A nanobody against a DUF5666 domain-containing protein

The surface this nanobody covers is a patch of beta strands and adjoining loops, where aromatic and aliphatic side chains lie beside exposed backbone. It belongs to a DUF5666 domain-containing protein from Candidatus Kaiserbacteria, and the sequence used may be just one domain of that protein. All structures and binding effects described here come from computation, not from experiment.

Target sequence: MREIHIANNGLMLLRGATVVSNSFGVIRVSMKWGFADFTWQIHTAPGTKFFTSKGEKETVEDIAAGDTVTVTGMLTGNGEEPTIVAEFVSEK

Starting nanobody (VHH) sequence: EVQLVESGGGLVQAGGSLRLSCAASGSSISGSLMGWYRQAPGKQRVVVASIFDDENINYSNSVKGRFTISRDNAKNTVYLQMNSLKPEDTAVYYCWLIKSGSKSYWGQGTQVTVSS

Predicted structure:
């Protein structure tokens, strides 16, 4: 299930996004609705928390292309691509 | 190239209303994800509303029931109707637009000040 929501504290939540790439901790994810294709840059930080599908902690290096993830973080736009500064990344 | 111009901000007393407008130029807003975020001095930016189509509208809990996001494709404009304003709503409000094809655009912001 693919959803875009606003969390209680005003963070963006992207549910069911597909990881396109992970280069040096800059993750790109894709969310598609019909003909619309939204690609997001996910910026990670030392405080970003990563979880497996079973809720166990993992790291940024465990996120691979083809994975389905939920991302929660601050929407920012200092570039051409929409960007989320991630607080949480959870695998499906 | 898309440009976004916000208007409608100002000074208003608590309990009052304002309507913000975000006029887009350079491309149709159809098929875009659009919304508003706000940022008060010294605070983290927060997204308050988003719209993709009539069935994909989201609000933060802090504004739900008081704010309404809408769009007018003929005028290429997105609106934020803000009712029952509180001093906590004081911030610069920014319009944003994300196009299919992974481009994002941001307005310069409009100040909203709510006095008690």
């Amino acid at each position: 299930m693919r959803e875009i929501h606003i969390a209680n504290n005003g963070l963006m939540l992207l549910r069911g996004a597909t990881v396109v790439s992970n280069s040096f901790g800059v993750i790109r994810v894709s969310m598609k609705w019909g003909f619309a294709d939204f690609t997001w840059q996910i910026h990670t930080a030392p405080g970003t928390k990563f979880f497996t599908s079973k809720g166990e902690k993992e790291t940024v290096e465990d996120i691979a292309a083809g994975d389905t993830v939920t991302v929660t973080g601050m929407l920012t736009g200092n570039g051409e691509e929409p960007t989320i500064v991630a607080e949480f990344v959870s695998e499906k | 190239e898309v440009q976004l111009v916000e208007s409608g901000g100002g000074l208003v007393q608590a309990g009052g209303s304002l309507r913000l407008s975000c006029a887009a130029s350079g491309s149709s807003i159809s098929g875009s994800l659009m919304g508003w975020y706000r940022q008060a001095p010294g605070k983290q930016r927060v997204v308050v509303a988003s719209i993709f189509d009539d069935e994909n509208i989201n609000y933060s809990n802090s504004v739900k029931g008081r704010f309404t996001i809408s769009r007018d494709n003929a005028k290429n404009t997105v609106y934020l109707q803000m009712n029952s304003l509180k001093p906590e709503d004081t911030a610069v409000y920014y319009c944003w637009l994300i196009k299919s094809g992974s481009k994002s655009y941001w307005g310069q912001g409009t100040q909203v000040t709510v006095s008690s």

Residues are numbered sequentially along each chain, without an antibody numbering scheme. At the start, the binder's CDR3 runs along target residues A36 to W40 and the target's G77 to P82 loop. CDR1 meets target F38 and W40, CDR2 reaches target I4, H5, I6 and F38, and the framework rests near target G10, M12, M74 and L75. Every replacement is made in the binder. Each candidate is built on and compared with the reference, the best design so far, which is initially the starting sequence.

1. F52V/N56M/G101R/S102G ranks better than the starting design. In CDR2, V52 keeps the contact that phenylalanine made with target F38, while M56 reaches target W33, where asparagine had no steady partner. Methionine's flexible, nonpolar chain is a natural match for an indole ring. In CDR3, R101 retains the backbone-to-backbone hydrogen bond with target D37, packs against that residue and adds a hydrogen bond to the backbone of target F35. G102 gives up serine's hydrogen bonds to target T39, but neighbouring binder K103 now lies against target G79 and E80. No single replacement can take the credit, and all four pass into the new reference.

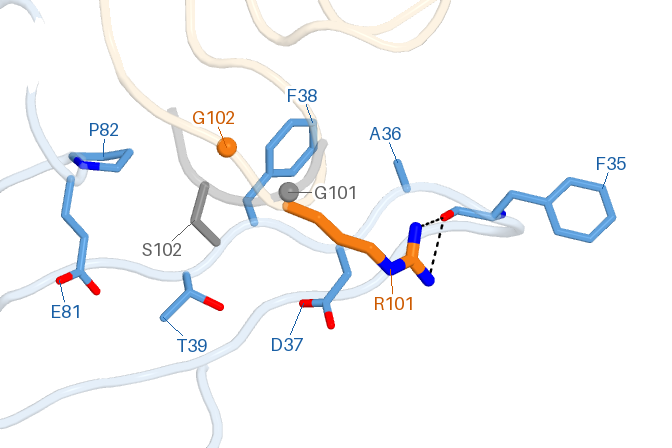
S102G and G101R beside target F35, D37, T39 and P82, with old side chains in gray, new ones in orange and target residues in blue. These views use one predicted model apiece and draw its polar contacts as dashes; the text counts only contacts that most of the models share.

2. V52F/M56N/N58F/R101G scores far below the reference. The model finds no convincing placement for this candidate, so there are no new contacts to read. Three replacements restore starting residues, removing the methionine that met target W33 and the arginine that reached target F35. The fourth puts phenylalanine at CDR2 position 58, where its side chain cannot reproduce asparagine's hydrogen bonds to target H5 and the I4 backbone. Their separate effects are unknown.

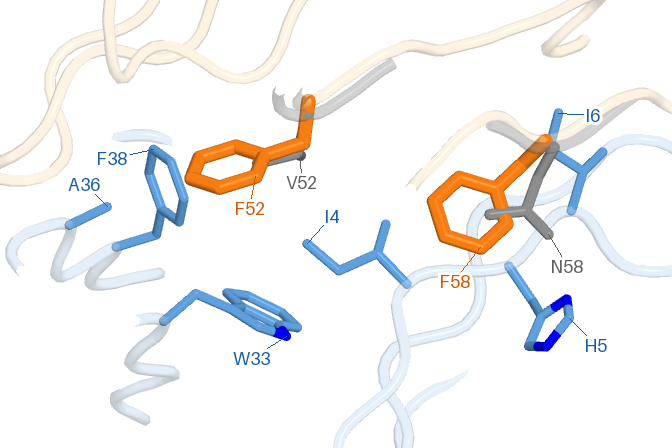
N58F and V52F, with the candidate laid onto the reference's pose, near target I4, H5, W33 and F38.

3. With G31S/S32P/R101K/S104T, the nanobody is less likely to bind, by the model. The two CDR1 positions only graze the target before and after. K101 holds on to target D37 but lacks arginine's hydrogen bond to the F35 backbone. T104 keeps the backbone pairing with target G79 and E80, yet trades serine's other hydrogen bonds and its contact with target P82 for packing on G77. Binder Y105 also leaves target G79. These CDR3 losses may explain the drop, though a proline in CDR1 could contribute by restricting that loop.

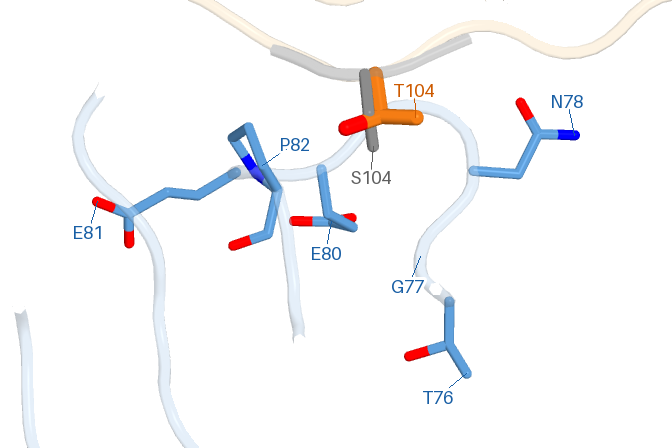
S104T beside target G77, E80 and P82.

4. I98S, on its own, ranks far worse. In the reference, this CDR3 isoleucine sits among target F38, W40 and P82, a hydrophobic cluster well suited to a branched hydrocarbon. Serine is shorter and polar, and it only brushes F38 and P82. Binder R101 and S104 also lose their hydrogen bonds to the backbone of target F35 and G77. New packing elsewhere, including binder W96 on target W40, does not compensate. The likely reading is that I98 both fills the cluster and steadies the loop around it.

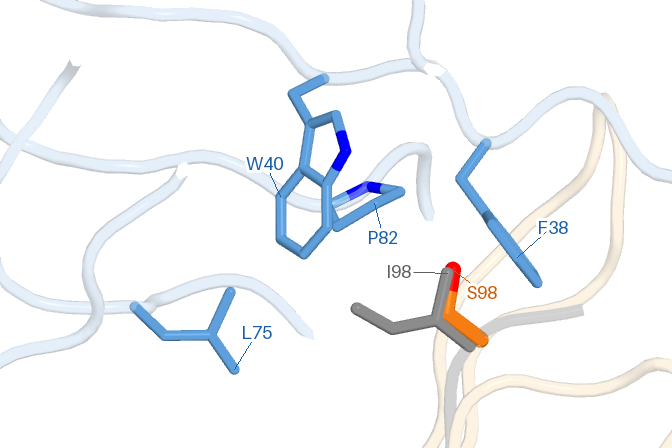
I98S among target F38, W40, L75 and P82.

5. K103R scores about level with the reference. Both long, positively charged side chains lie against target G79 and E80 from CDR3, and arginine adds a hydrogen bond to the G79 backbone. That bond brings no evident gain, perhaps because it only replaces one to water. The reference keeps K103.

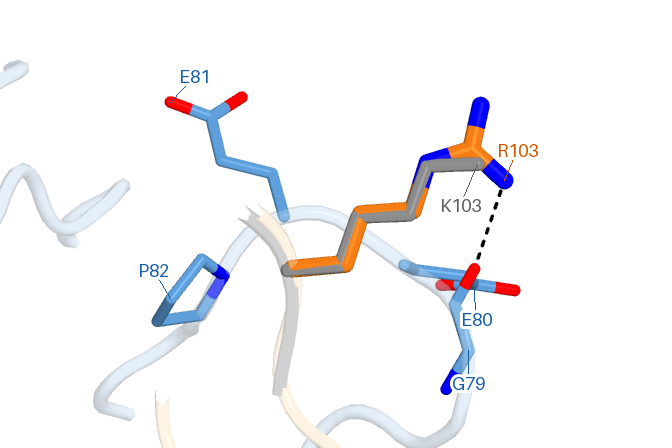
K103R next to target G79, E80, E81 and P82.

6. For S32A/N58Q/I98L/G102W, the candidate ranks far worse. Its position on the target is too uncertain to interpret. In the reference, binder S32 and G102 hardly meet the target, whereas N58 hydrogen-bonds to target I4 and H5, and I98 fills the hydrophobic cluster. Glutamine extends the amide's reach, leucine moves the branch point, and tryptophan puts great bulk where there was no side chain. Any of these might disturb the fit.

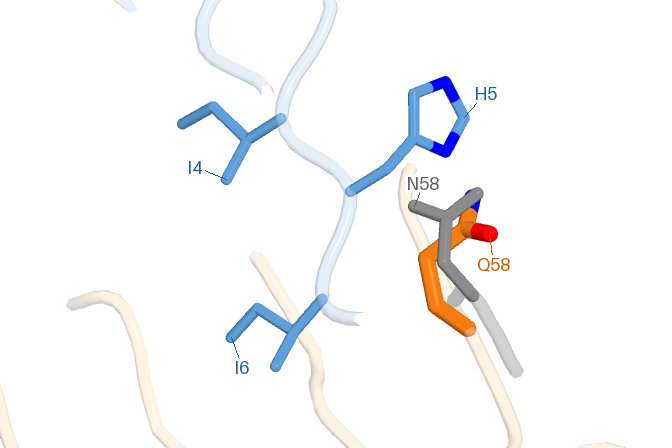
N58Q near target I4, H5 and I6.

7. S50F/R101I is much less likely to bind, by the model. In CDR2, F50 packs against target I4 and I6, which serine only skimmed, and this looks like a sensible hydrophobic match. I101, however, has no steady contact, so the links from this position to target F35 and D37 disappear. Binder S100 also loses its hydrogen bond to the D37 backbone, and binder K103 leaves target E80. A beta-branched residue may suit this part of CDR3 poorly, or the new ring may shift the whole binder.

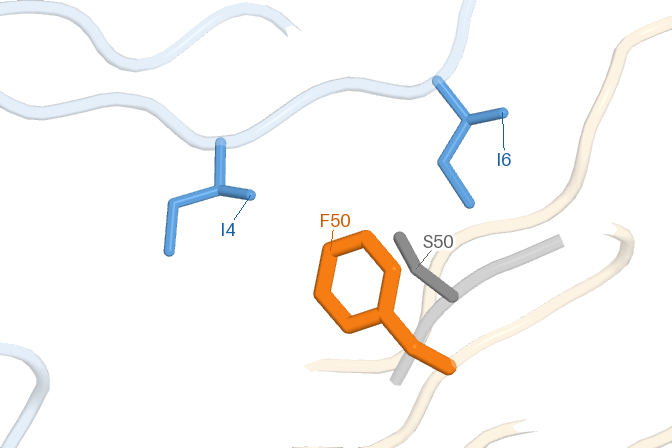
S50F beside target I4 and I6.

8. S100R scores below the reference. The small CDR3 serine touches target A36 and hydrogen-bonds to the backbone of target D37. Arginine packs on A36 and F38 and bonds to the F35 backbone instead, while binder R101 loses its own bond to F35 and forms a salt bridge with D37. Binder N58 also drops its hydrogen bond to target H5. Even with the salt bridge, the exchange is unfavorable, which suggests that serine's close fit against the D37 backbone is worth more than a longer reach.

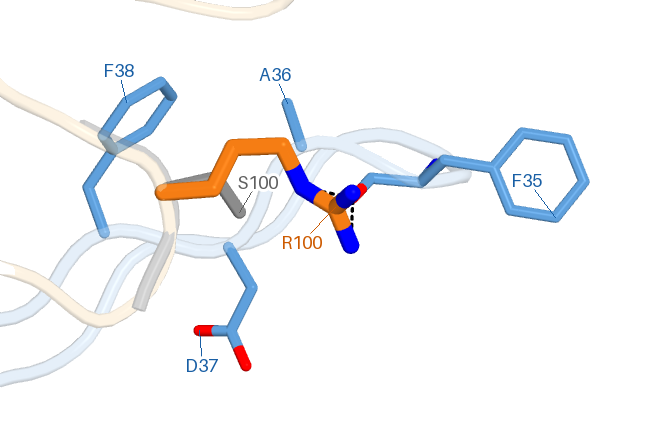
S100R alongside target F35, A36, D37 and F38.

9. E55D leaves the ranking essentially unchanged. Neither acidic residue makes steady contact with the target from this CDR2 position, so shortening the side chain while keeping its charge has little to act on. E55 stays.

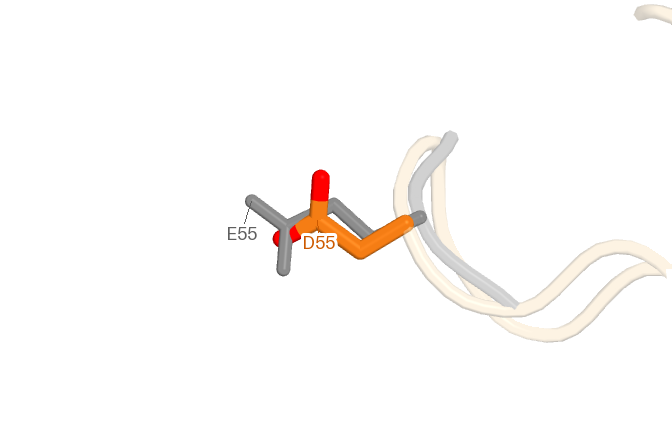
E55D, with no target residue close enough to be drawn.

10. G102S/K103S ranks worse. Serine at 102 sits loosely near target T39 without recovering the hydrogen bonds it made in the starting design. Serine at 103 no longer packs on target G79 and E80 as lysine did, and it removes a positive charge beside an acidic loop. Binder Y105 loses G79 as well. Since arginine is tolerated at 103, length or charge may matter there, though the glycine is replaced at the same time.

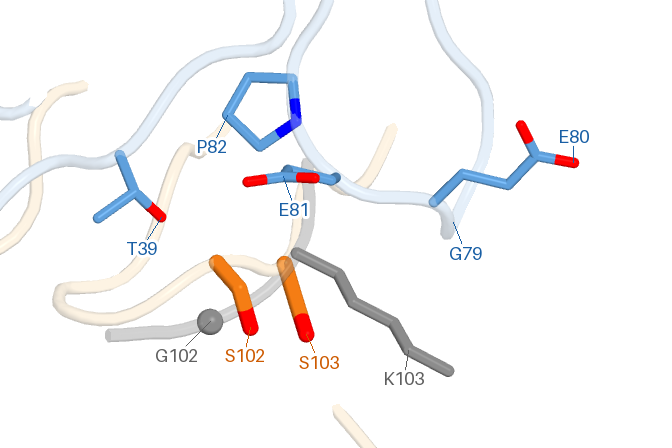
K103S and G102S near target T39, G79, E80 and P82.

11. By the model, L33F/I98A is less likely to bind. In CDR1, F33 keeps leucine's contacts with target I4, F38 and W40 and extends to target M12. A98 still touches target P82 but loses F38 and W40. The drop is milder than with I98S, possibly because alanine is nonpolar or because the larger F33 fills some of the vacated space. Either way, the pair does not match leucine and isoleucine.

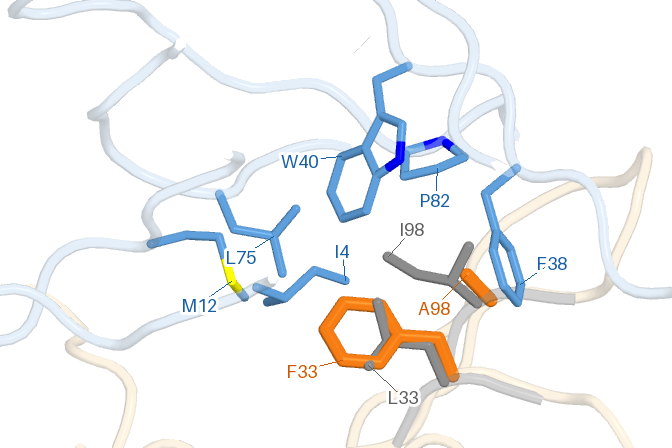
L33F and I98A among target I4, M12, F38, W40 and P82.

12. L33I/Y59F/S100Y/S104N scores below the reference. I33 has the same target partners as leucine, and CDR2 position 59 remains marginal, just grazing target I6. N104 preserves the backbone pairing with target G79 and E80 and hydrogen-bonds to the backbone of T76 and G77. Y100 packs on target A36 and F38 but loses serine's bond to the D37 backbone. That loss echoes S100R and makes position 100 a plausible cause, although this candidate does not isolate it.

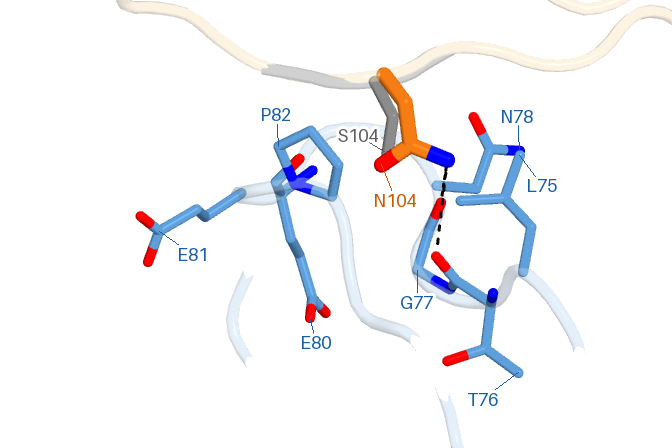
S104N beside target T76, G77, E80 and P82.

13. G31Y/I98T/S100L/Y105I ranks far worse. No reliable arrangement of the complex emerges. Threonine brings a hydroxyl to the hydrophobic site of binder I98, and leucine removes the hydroxyl of S100, both at positions already shown to be sensitive. The other two replacements add a large ring to CDR1 and remove the CDR3 ring that lay on target G79, with effects that cannot be separated.

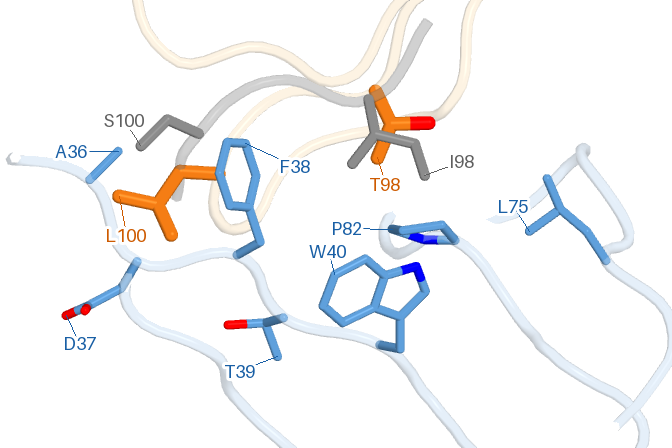
S100L and I98T near target A36, D37, F38, W40 and P82.

14. V52F/M56T/N58F/G102S scores far below the reference. F52 spreads over target W33, A36 and F38, T56 still touches W33, and S102 makes only glancing contact with target E81 and P82. F58 packs on target I4 and H5 but forms neither of asparagine's hydrogen bonds. Covering a strand's polar backbone without supplying a partner can be costly. That would fit the large drop in every candidate with F58, but each also carries V52F and other replacements.

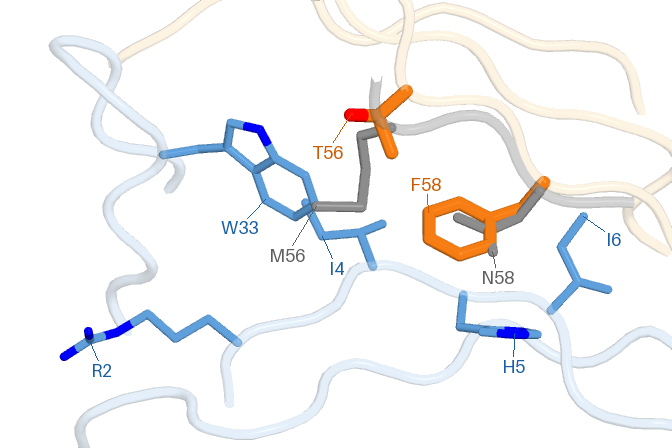
N58F and M56T near target I4, H5, I6 and W33.

15. D54A/S104L is more likely to bind than the reference, by the model. L104 gives up serine's side-chain hydrogen bonds but keeps the backbone pairing with target G79 and E80, and it packs against target L75, G77 and P82. Leucine thus appears to exploit a nonpolar surface that serine, threonine and asparagine leave partly unused. CDR2 position 54 has no steady contact before or after, although binder V52 now packs on target W33 and binder D53 hydrogen-bonds to it, so A54 may help indirectly. The gain comes despite binder R101 moving near the like-charged target K32 and losing its bond to F35, and despite binder N58 losing its bond to target H5. Both replacements enter the reference.

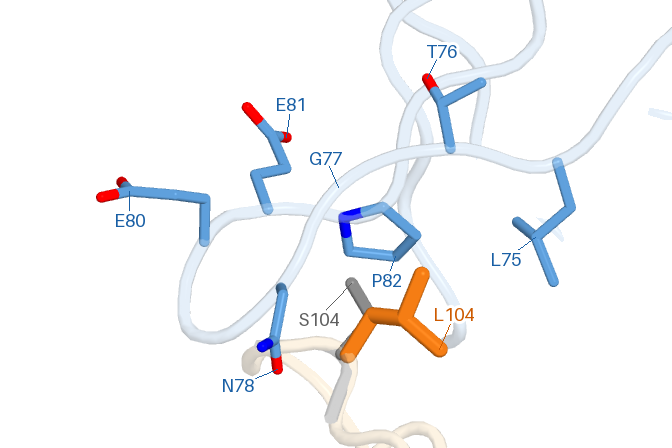
S104L beside target L75, G77, E80 and P82.

16. W96Y ranks better than the updated reference. At the base of CDR3, tyrosine packs against target M12 and L75, just as tryptophan did. The smaller ring may sit more comfortably, but the contacts do not explain the gain. Y96 is retained.

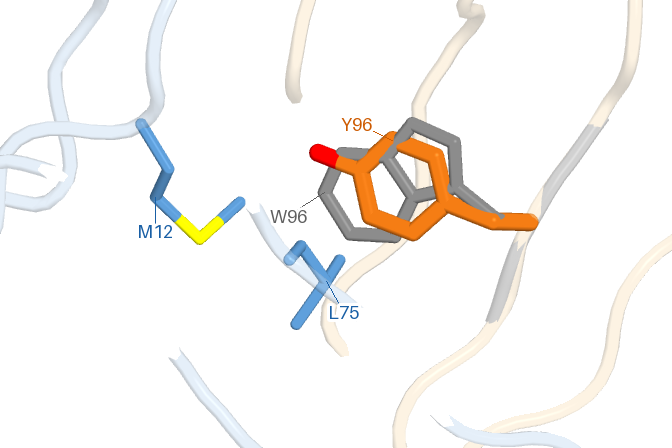
W96Y against target M12 and L75.

The best design overall is candidate 16, which carries F52V/D54A/N56M/W96Y/G101R/S102G/S104L. It ranks far better than the starting design, and its interface is predicted with confidence.

Final nanobody sequence: EVQLVESGGGLVQAGGSLRLSCAASGSSISGSLMGWYRQAPGKQRVVVASIVDAEMINYSNSVKGRFTISRDNAKNTVYLQMNSLKPEDTAVYYCYLIKSRGKLYWGQGTQVTVSS

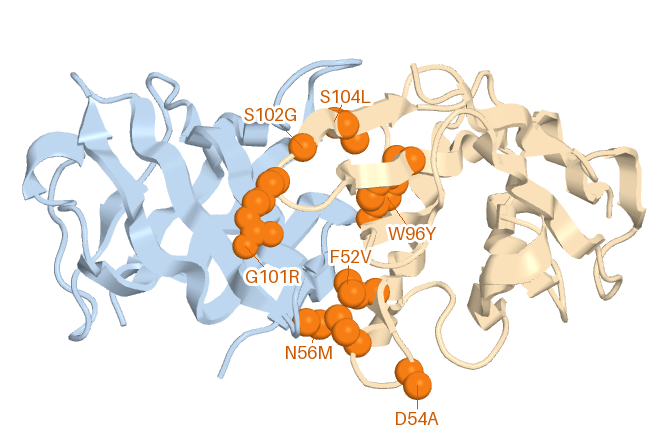
The whole final complex, with the target in pale blue, the binder in pale orange and side chains that differ from the start as orange spheres.

For this target, the predictions favor hydrophobic packing bordered by backbone hydrogen bonds. In the final design, binder L33 covers target I4, F38 and W40, while binder I98 meets target W40, L75 and P82. Single replacements give the clearest support for isoleucine at 98, serine at 100 against the target D37 backbone, and tyrosine over tryptophan at 96. Grouped replacements point to leucine at 104 against target L75 and P82, valine at 52 and methionine at 56 beside target W33, and arginine at 101 followed by glycine. Lysine and arginine serve about equally at 103, next to target E80. The final design also keeps binder N58 bonded to the target I4 backbone, and backbone pairing from binder 47, 101 and 104 to target G10, D37 and G79/E80, respectively.

The predictions argue against a small or polar residue at binder 98 and a bulky one at 100 and, less directly, against phenylalanine at 58 or isoleucine at 101. An added hydrogen bond, salt bridge or aromatic contact does not by itself raise the ranking, so each is best weighed against the contacts it displaces.